The target was ribonuclease Z from Flavobacteriales.

Target sequence: MDSIKYFNPKTSSELNQLLEKLLVNDFNFNIIINLDNLNDISFLTKIYNLLDLLKKNKKSLVVVSSHLIDKQVNVVPTLSEAYDIIELEEIERDLLS

Starting minibinder: NEKLEIVFELLGQGRFDERYIELIRRIIEEAPPDQLEEVLEILREIAERHIAEQEERERAAQQ

Modelled complex:
Amino acid sequence: MDSIKYFNPKTSSELNQLLEKLLVNDFNFNIIINLDNLNDISFLTKIYNLLDLLKKNKKSLVVVSSHLIDKQVNVVPTLSEAYDIIELEEIERDLLS
Amino acid sequence: NEKLEIVFELLGQGRFDERYIELIRRIIEEAPPDQLEEVLEILREIAERHIAEQEERERAAQQ
Repeated sequence: MDSIKYFNPKTSSELNQLLEKLLVNDFNFNIIINLDNLNDISFLTKIYNLLDLLKKNKKSLVVVSSHLIDKQVNVVPTLSEAYDIIELEEIERDLLS
Repeated sequence: NEKLEIVFELLGQGRFDERYIELIRRIIEEAPPDQLEEVLEILREIAERHIAEQEERERAAQQ
């Protein structure tokens, strides 16, 4: 399994700074972002842009939240499930390669 | 296919998120026929681990 970076921003300001940093860098890891402490959905557009960037790099993005429901990004309620989703997506990518 | 039946039986036993089930179904559909048995074995192991973790969490919560 490729490397996974976990982020748990505590404020909307921290989330914004994180997303701006991730969107401008080249990286080679899967990302889990825990949004369970945040109710602000104004950052969904940046999250979708990050998802597109990760897909182009053959990496996964998973959001951890017990509140958020979304059709584009995978949202799961626990960190354990987030790791499982990444493992399954890595299997799928290996099959398609 | 006996291995396929095992995977779907496990999916029925646990409390799997809809995204989980859909992803597993897609992987099965995408697997080439000569890789299907290996893929099904991997999916069985992942599903069993998920169920075991779920049961452990439930057991701990009841104590």

Every structure and outcome here reflects how a prediction model saw the interface, and none was measured at the bench.

## Position 53

The first replacement, p.Glu53Leu, removed a glutamate in the binder's third helix that hydrogen-bonded to target Ser80 but lay near the like charge of Asp84. The modelled interface was essentially unchanged, and the starting sequence remained the working design. Leucine only grazed Ser80, so relief from repulsion may have offset the lost bond.

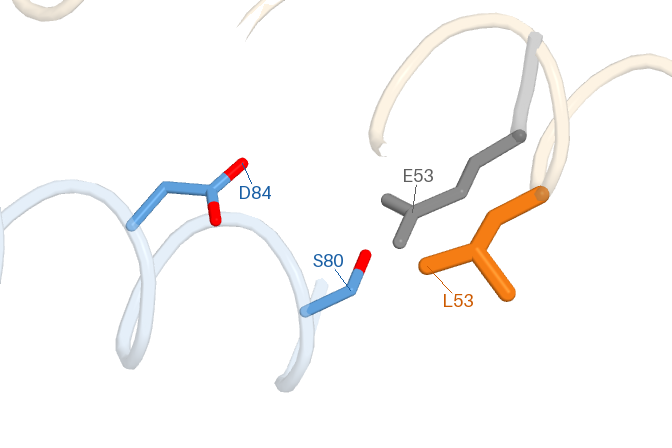
The p.Glu53Leu site, with the old side chain gray, the new one orange, and target Ser80 and Asp84 blue. Here and below, any dashes link polar atoms that lie close in one sampled model; the text counts only contacts that most of the models share.

## Positions 27 and 35

This mutant combined p.Ile27Ser with p.Gln35Met. Ile27, in the binder's second helix, packed against target Leu88, Ile91 and Glu92, while loop residue Gln35 brushed target Leu95. The pair was predicted to bind far worse. The binder could not be placed reliably, leaving no contacts to interpret, though a small polar serine would plausibly cover that hydrophobic patch poorly.

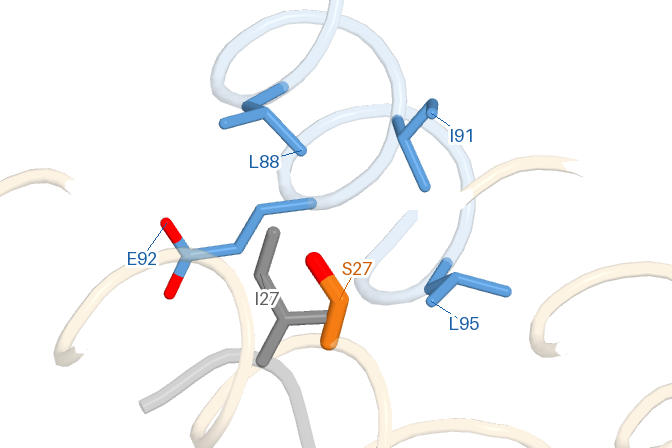
The p.Ile27Ser site with target Leu88, Ile91, Glu92 and Leu95.

## Positions 30 and 35

Next came p.Glu30Leu and p.Gln35Arg. Glu30, in the second helix, rested on target Glu92 and Leu96, bringing two carboxylates together; Gln35 skimmed target Leu95. The modelled interface improved, and both replacements entered the working design. Leu30 packed against target Glu92, Leu95 and Leu96, and Arg35 formed a salt bridge with target Asp94. Reduced repulsion, added hydrophobic contact and the new charge pair could each have contributed.

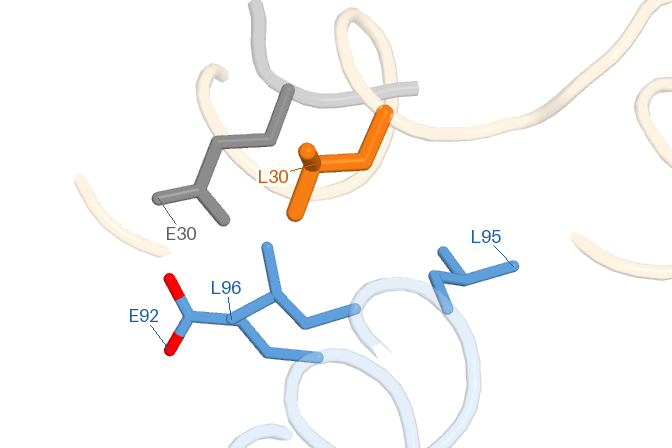
Target Glu92, Leu95 and Leu96 around p.Glu30Leu.

## Positions 42 and 46

In the third helix, p.Ile42Val accompanied p.Ile46Pro. Ile42 had lightly touched target Glu87 and Ile91, and Ile46 had lain against target Asp84, Glu87 and Leu88. This mutant was inferior by the score. Val42 packed against Ile91, but Pro46 retained only Asp84, and binder Arg35 lost its salt bridge. Proline lacks a backbone amide hydrogen and may have distorted the helix.

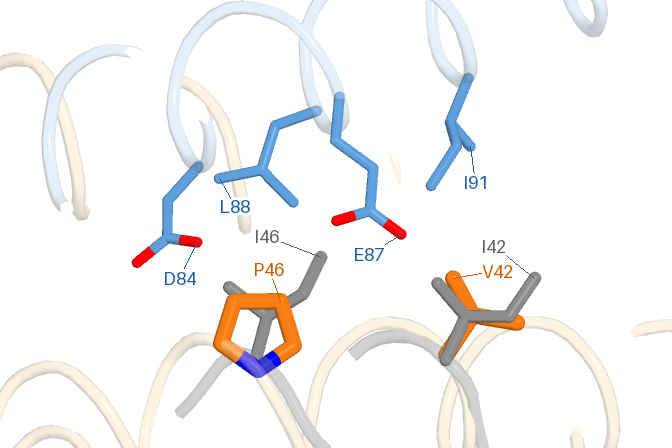
Replacements p.Ile46Pro and p.Ile42Val beside target Asp84, Glu87, Leu88 and Ile91.

## Positions 26 and 30

Here p.Arg26Leu removed the second helix's salt bridge to target Glu92, while p.Leu30Tyr replaced the leucine lying across target Glu92, Leu95 and Leu96. The result was a much poorer predicted binder. Leu26 made no lasting contact and Tyr30 reached only Leu96. Together these losses probably outweighed a new hydrogen bond from binder Tyr20 to target Asp84.

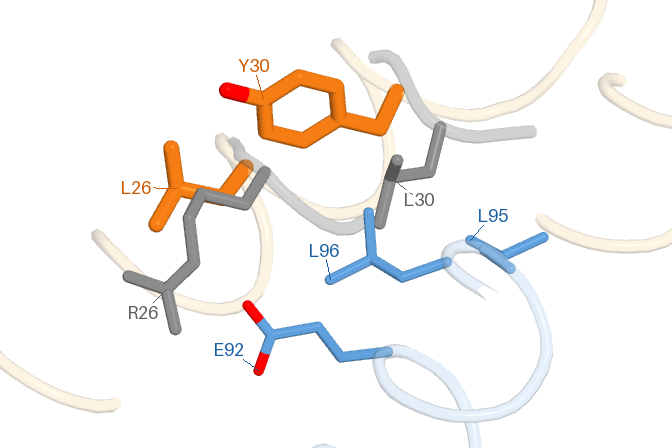
Replacements p.Leu30Tyr and p.Arg26Leu with target Glu92, Leu95 and Leu96.

## Positions 42 and 43

The replacements p.Ile42Leu and p.Leu43Phe altered third-helix neighbours with marginal contacts, Ile42 to target Glu87 and Ile91, and Leu43 to target Leu88. The modelled interface deteriorated. Leu42 settled against Glu87 and Phe43 against Leu88, but binder Ile46 lost both those partners and binder Val39 left target Leu95. Accommodating the new shapes may have displaced the helix.

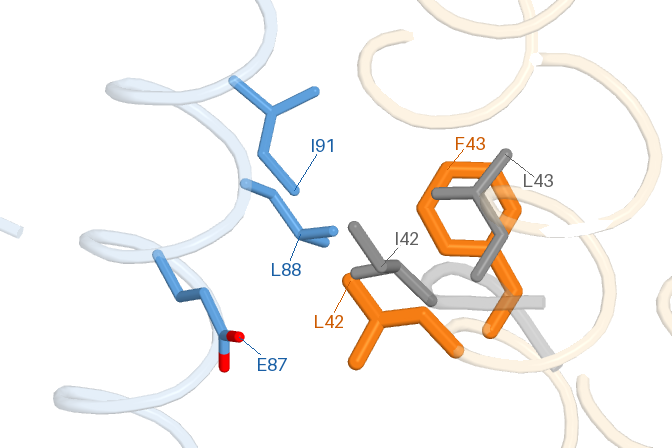
Target Glu87, Leu88 and Ile91 near p.Ile42Leu and p.Leu43Phe.

## Position 20

On its own, p.Tyr20Ile replaced a second-helix ring that lay against target Asp84, Ile85 and Leu88. The mutant was predicted to bind better and became the working design. Ile20 packed against target Glu81 and Ile85, although binder Asp17 now sat near the like charge of Glu81. A compact aliphatic side chain apparently suited this spot better than the bulky phenol.

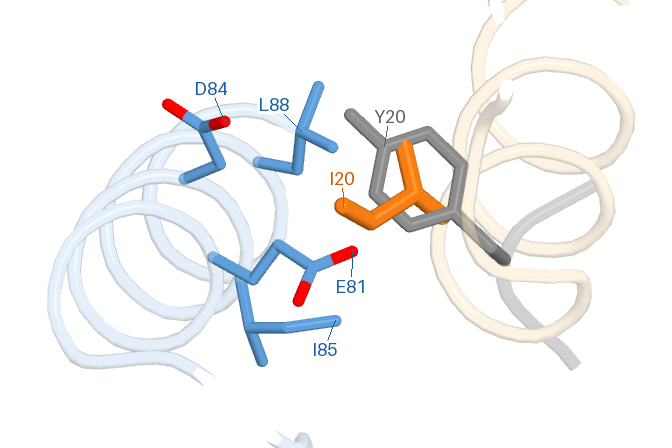
The p.Tyr20Ile site with target Glu81, Asp84, Ile85 and Leu88.

## Positions 5 and 24

This mutant paired p.Glu5Arg, at a first-helix site without stable target contact, with p.Ile24Ser, whose second-helix isoleucine leaned on target Leu88. It was a poorer predicted binder. Arg5 found no partner and Ser24 scarcely reached Leu88. Some contacts formed elsewhere, but binder His50 lost a hydrogen bond to target Asp84. Either thinner packing or the charge reversal could have been responsible.

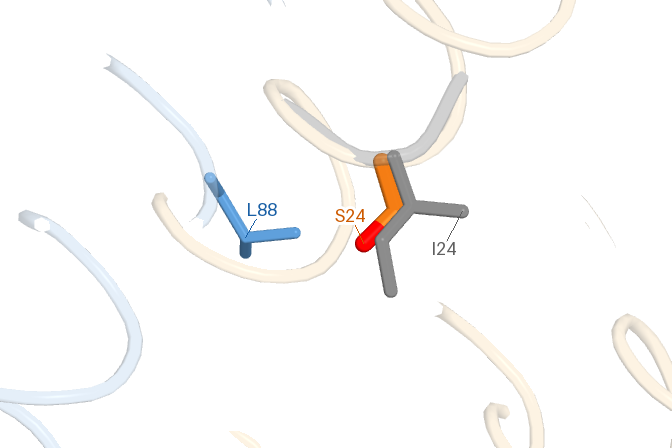
Target Leu88 beside p.Ile24Ser.

## Positions 17 and 46

With p.Asp17Asn, the binder lost the loop charge near target Glu81, and p.Ile46Val shortened a side chain resting on target Glu87. Predicted binding hardly moved, so neither was kept. Asn17 only brushed target Val75, Val76, Pro77 and Glu81, while Val46 still met Glu87. Neutralizing the charge without making a firm contact there seemed to offer little.

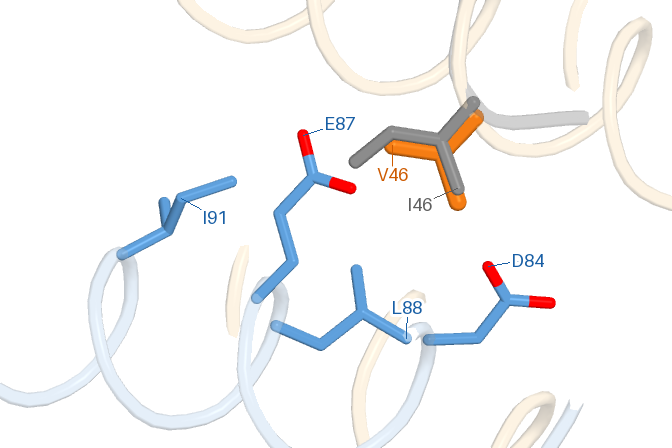
The p.Ile46Val site with target Asp84, Glu87, Leu88 and Ile91.

## Position 27

The single replacement p.Ile27Tyr put an aromatic ring where isoleucine sat among target Leu88, Ile91 and Glu92. The modelled interface deteriorated sharply. No trustworthy binding arrangement emerged, but tyrosine was probably too large for the site.

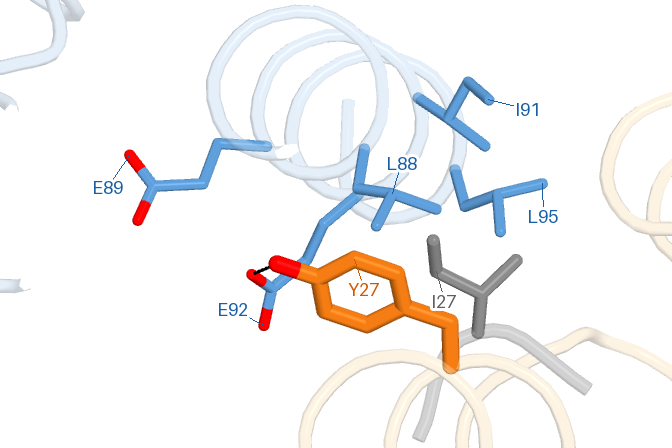
Target Leu88, Glu89, Ile91, Glu92 and Leu95 around p.Ile27Tyr.

## Positions 27 and 32

The same isoleucine, with the same partners, was changed by p.Ile27Met, alongside p.Pro32Ile at a loop proline that grazed target Leu95. By the score, this mutant was greatly inferior. Met27 kept those partners, but Ile32 made no persistent contact and binder Leu30 lost Leu95. These shifts hardly explained so large a drop; methionine's flexibility or a loosened loop may have mattered.

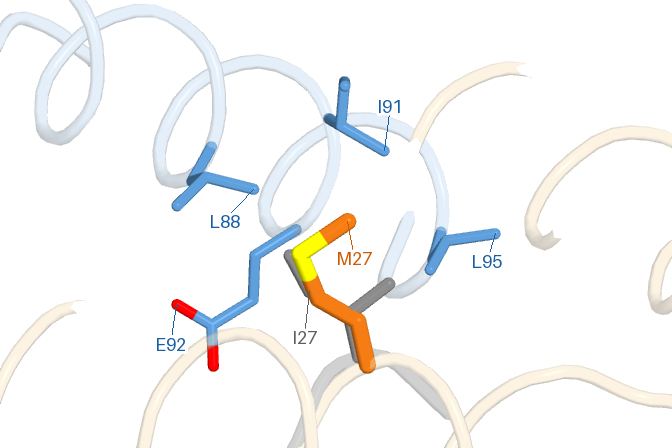
The p.Ile27Met site with target Leu88, Ile91, Glu92 and Leu95.

## Positions 35 and 43

Here p.Arg35His replaced the arginine paired with target Asp94, and p.Leu43Trp enlarged a residue just reaching target Leu88. The mutant was predicted to bind much worse. Neither new side chain held a target contact, and binder Leu30 came away from target Glu92. The lost salt bridge may have contributed, as may crowding by tryptophan, echoing the phenylalanine mutant.

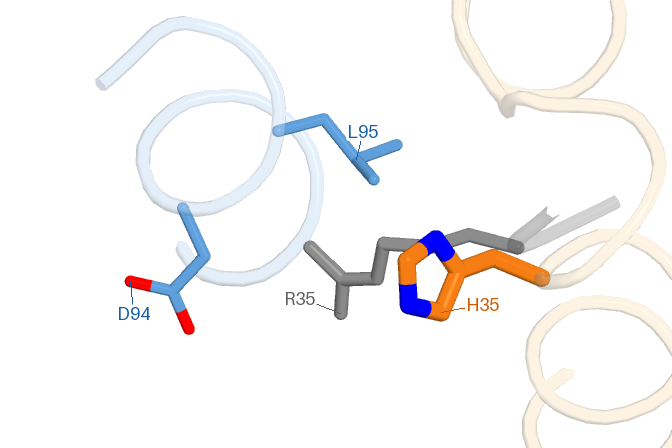
Target Asp94 and Leu95 near p.Arg35His.

## Positions 19 and 26

Two second-helix arginines changed in p.Arg19Met and p.Arg26Lys. Arg19 had hydrogen-bonded to the target backbone at Asp70 and Val73 and touched Asn74; Arg26 had formed a salt bridge with target Glu92. The mutant was level by the score and was not retained. Met19 packed against target Asn74, Val76 and Ile85, while Lys26 scarcely met Glu92. New packing perhaps balanced the lost polar bonds.

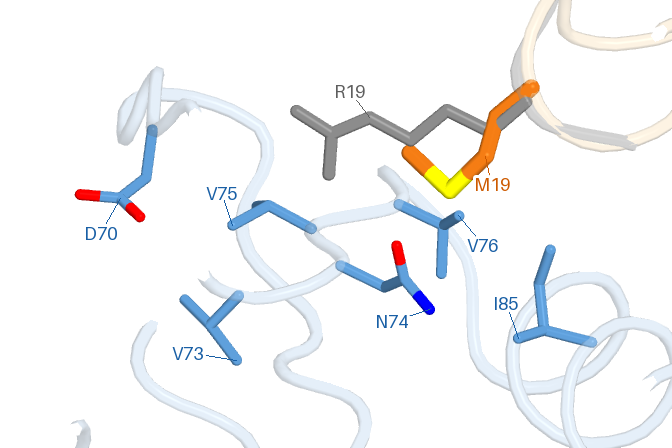
The p.Arg19Met site with target Asp70, Val73, Asn74, Val75, Val76 and Ile85.

## Positions 17 and 26

The pair p.Asp17His and p.Arg26Ser removed both the acid near target Glu81 and the salt bridge to target Glu92. This gave a better predicted binder, which became the working design. His17 hydrogen-bonded to the backbone of target Val75 and packed against Val76, while Ser26 hydrogen-bonded to Glu92. Binder Arg19 traded its backbone bonds for a salt bridge with target Glu89 and packing against Ile85. Histidine may have anchored the loop as asparagine had not, though its effect was not separated from the serine's.

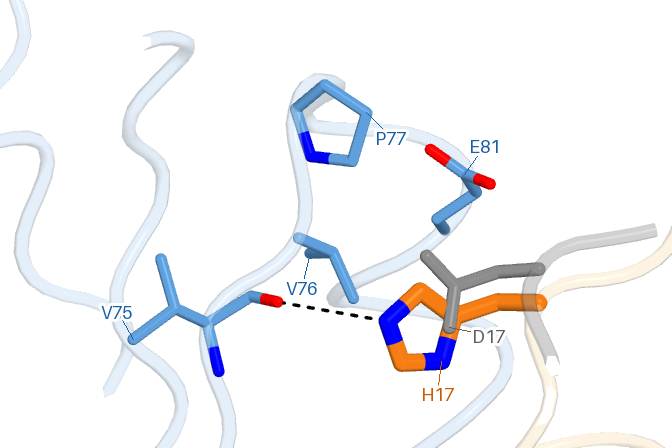
Target Val75, Val76, Pro77 and Glu81 around p.Asp17His.

## Positions 24 and 35

This mutant carried p.Ile24Ser and p.Arg35Gln, changing the isoleucine on target Leu88 and the arginine paired with target Asp94. It was predicted to bind about as well, and the working design stood. Ser24 just touched Leu88 and Gln35 skimmed target Leu95, while binder Arg49 lost its salt bridge to target Glu87. New packing by binder Leu23, Ile42 and Ile46 may have compensated; neither Ile24 nor Arg35 appeared indispensable here.

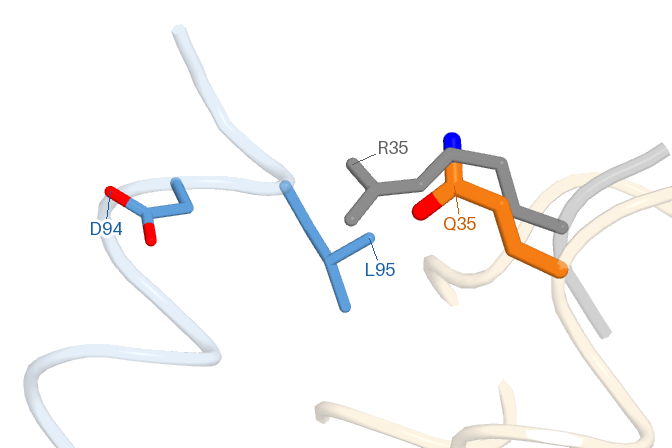
The p.Arg35Gln site with target Asp94 and Leu95.

## Position 23

In the second helix, p.Leu23Trp enlarged a leucine nestled against target Ile85, Leu88 and Glu89. The modelled interface deteriorated severely. Trp23 kept those partners, added target Asn74 and hydrogen-bonded to target Glu92. However, binder His17 lost its bond to target Val75, and binder Arg19 its salt bridge. The bulky indole probably gained its contacts at its neighbours' expense.

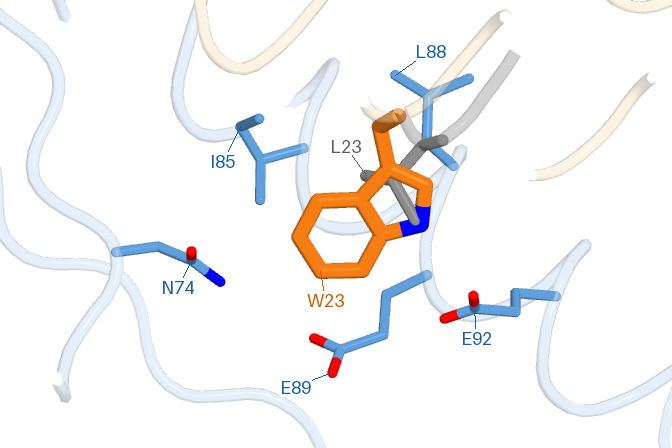
Target Asn74, Ile85, Leu88, Glu89 and Glu92 around p.Leu23Trp.

## Positions 27 and 39

The replacement p.Ile27Val trimmed the side chain touching target Leu88, Ile91, Glu92 and Leu95, while p.Val39Ile extended a third-helix residue that only brushed Leu95. Predicted binding was much the same, and neither was adopted. Val27 lost Leu88 but kept the rest, and Ile39 packed against Leu95. Valine's similar branched shape was apparently tolerated, perhaps helped by the longer Ile39.

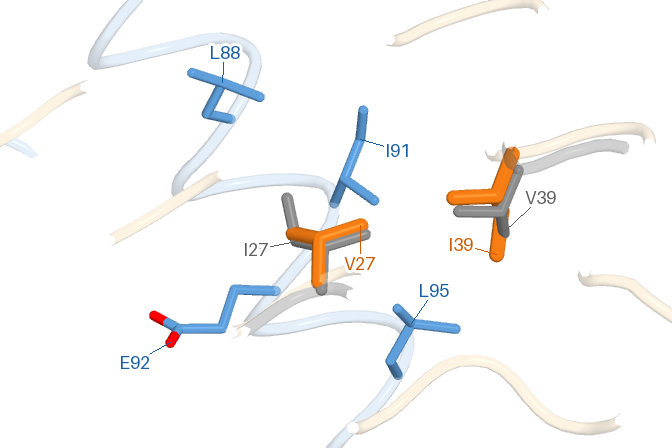
Replacements p.Ile27Val and p.Val39Ile with target Leu88, Ile91, Glu92 and Leu95.

## What the predictions favored

The best design carried p.Asp17His, p.Tyr20Ile, p.Arg26Ser, p.Glu30Leu and p.Gln35Arg. It had a confidently modelled interface and was predicted to bind far better than the start.

Final sequence: NEKLEIVFELLGQGRFHERIIELIRSIIELAPPDRLEEVLEILREIAERHIAEQEERERAAQQ

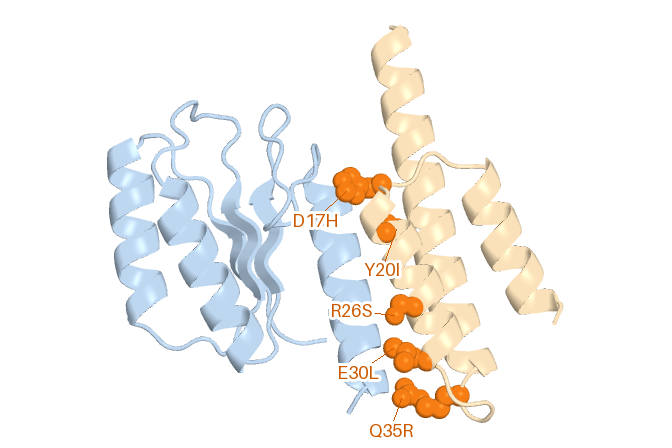
The final complex, with the target pale blue, the binder pale orange and side chains differing from the start as orange spheres.

The predictions favored an aliphatic stripe on the binder's second helix, formed by Ile20, Leu23, Ile24, Ile27 and Leu30, against target Ile85, Leu88, Ile91, Leu95 and Leu96. Binder position 27 seemed to need a compact, beta-branched side chain, whereas position 24 was more forgiving.

Around that stripe, the favored design met the target's acids with basic or polar partners: binder Arg19 with Glu89, Ser26 with Glu92, Arg35 with Asp94, and Arg49 with Asp84 and Glu87, although not every salt bridge seemed necessary. Binder His17 secured the target loop at Val75 and Val76, and Ile46 supplied packing from the third helix.

The clearest things to avoid were large aromatics at binder positions 20, 23 and 27. Evidence from paired replacements also argued, less firmly, against aromatics at 30 and 43, proline at 46, and acids at 17 and 30, where they faced the target's own negative charges.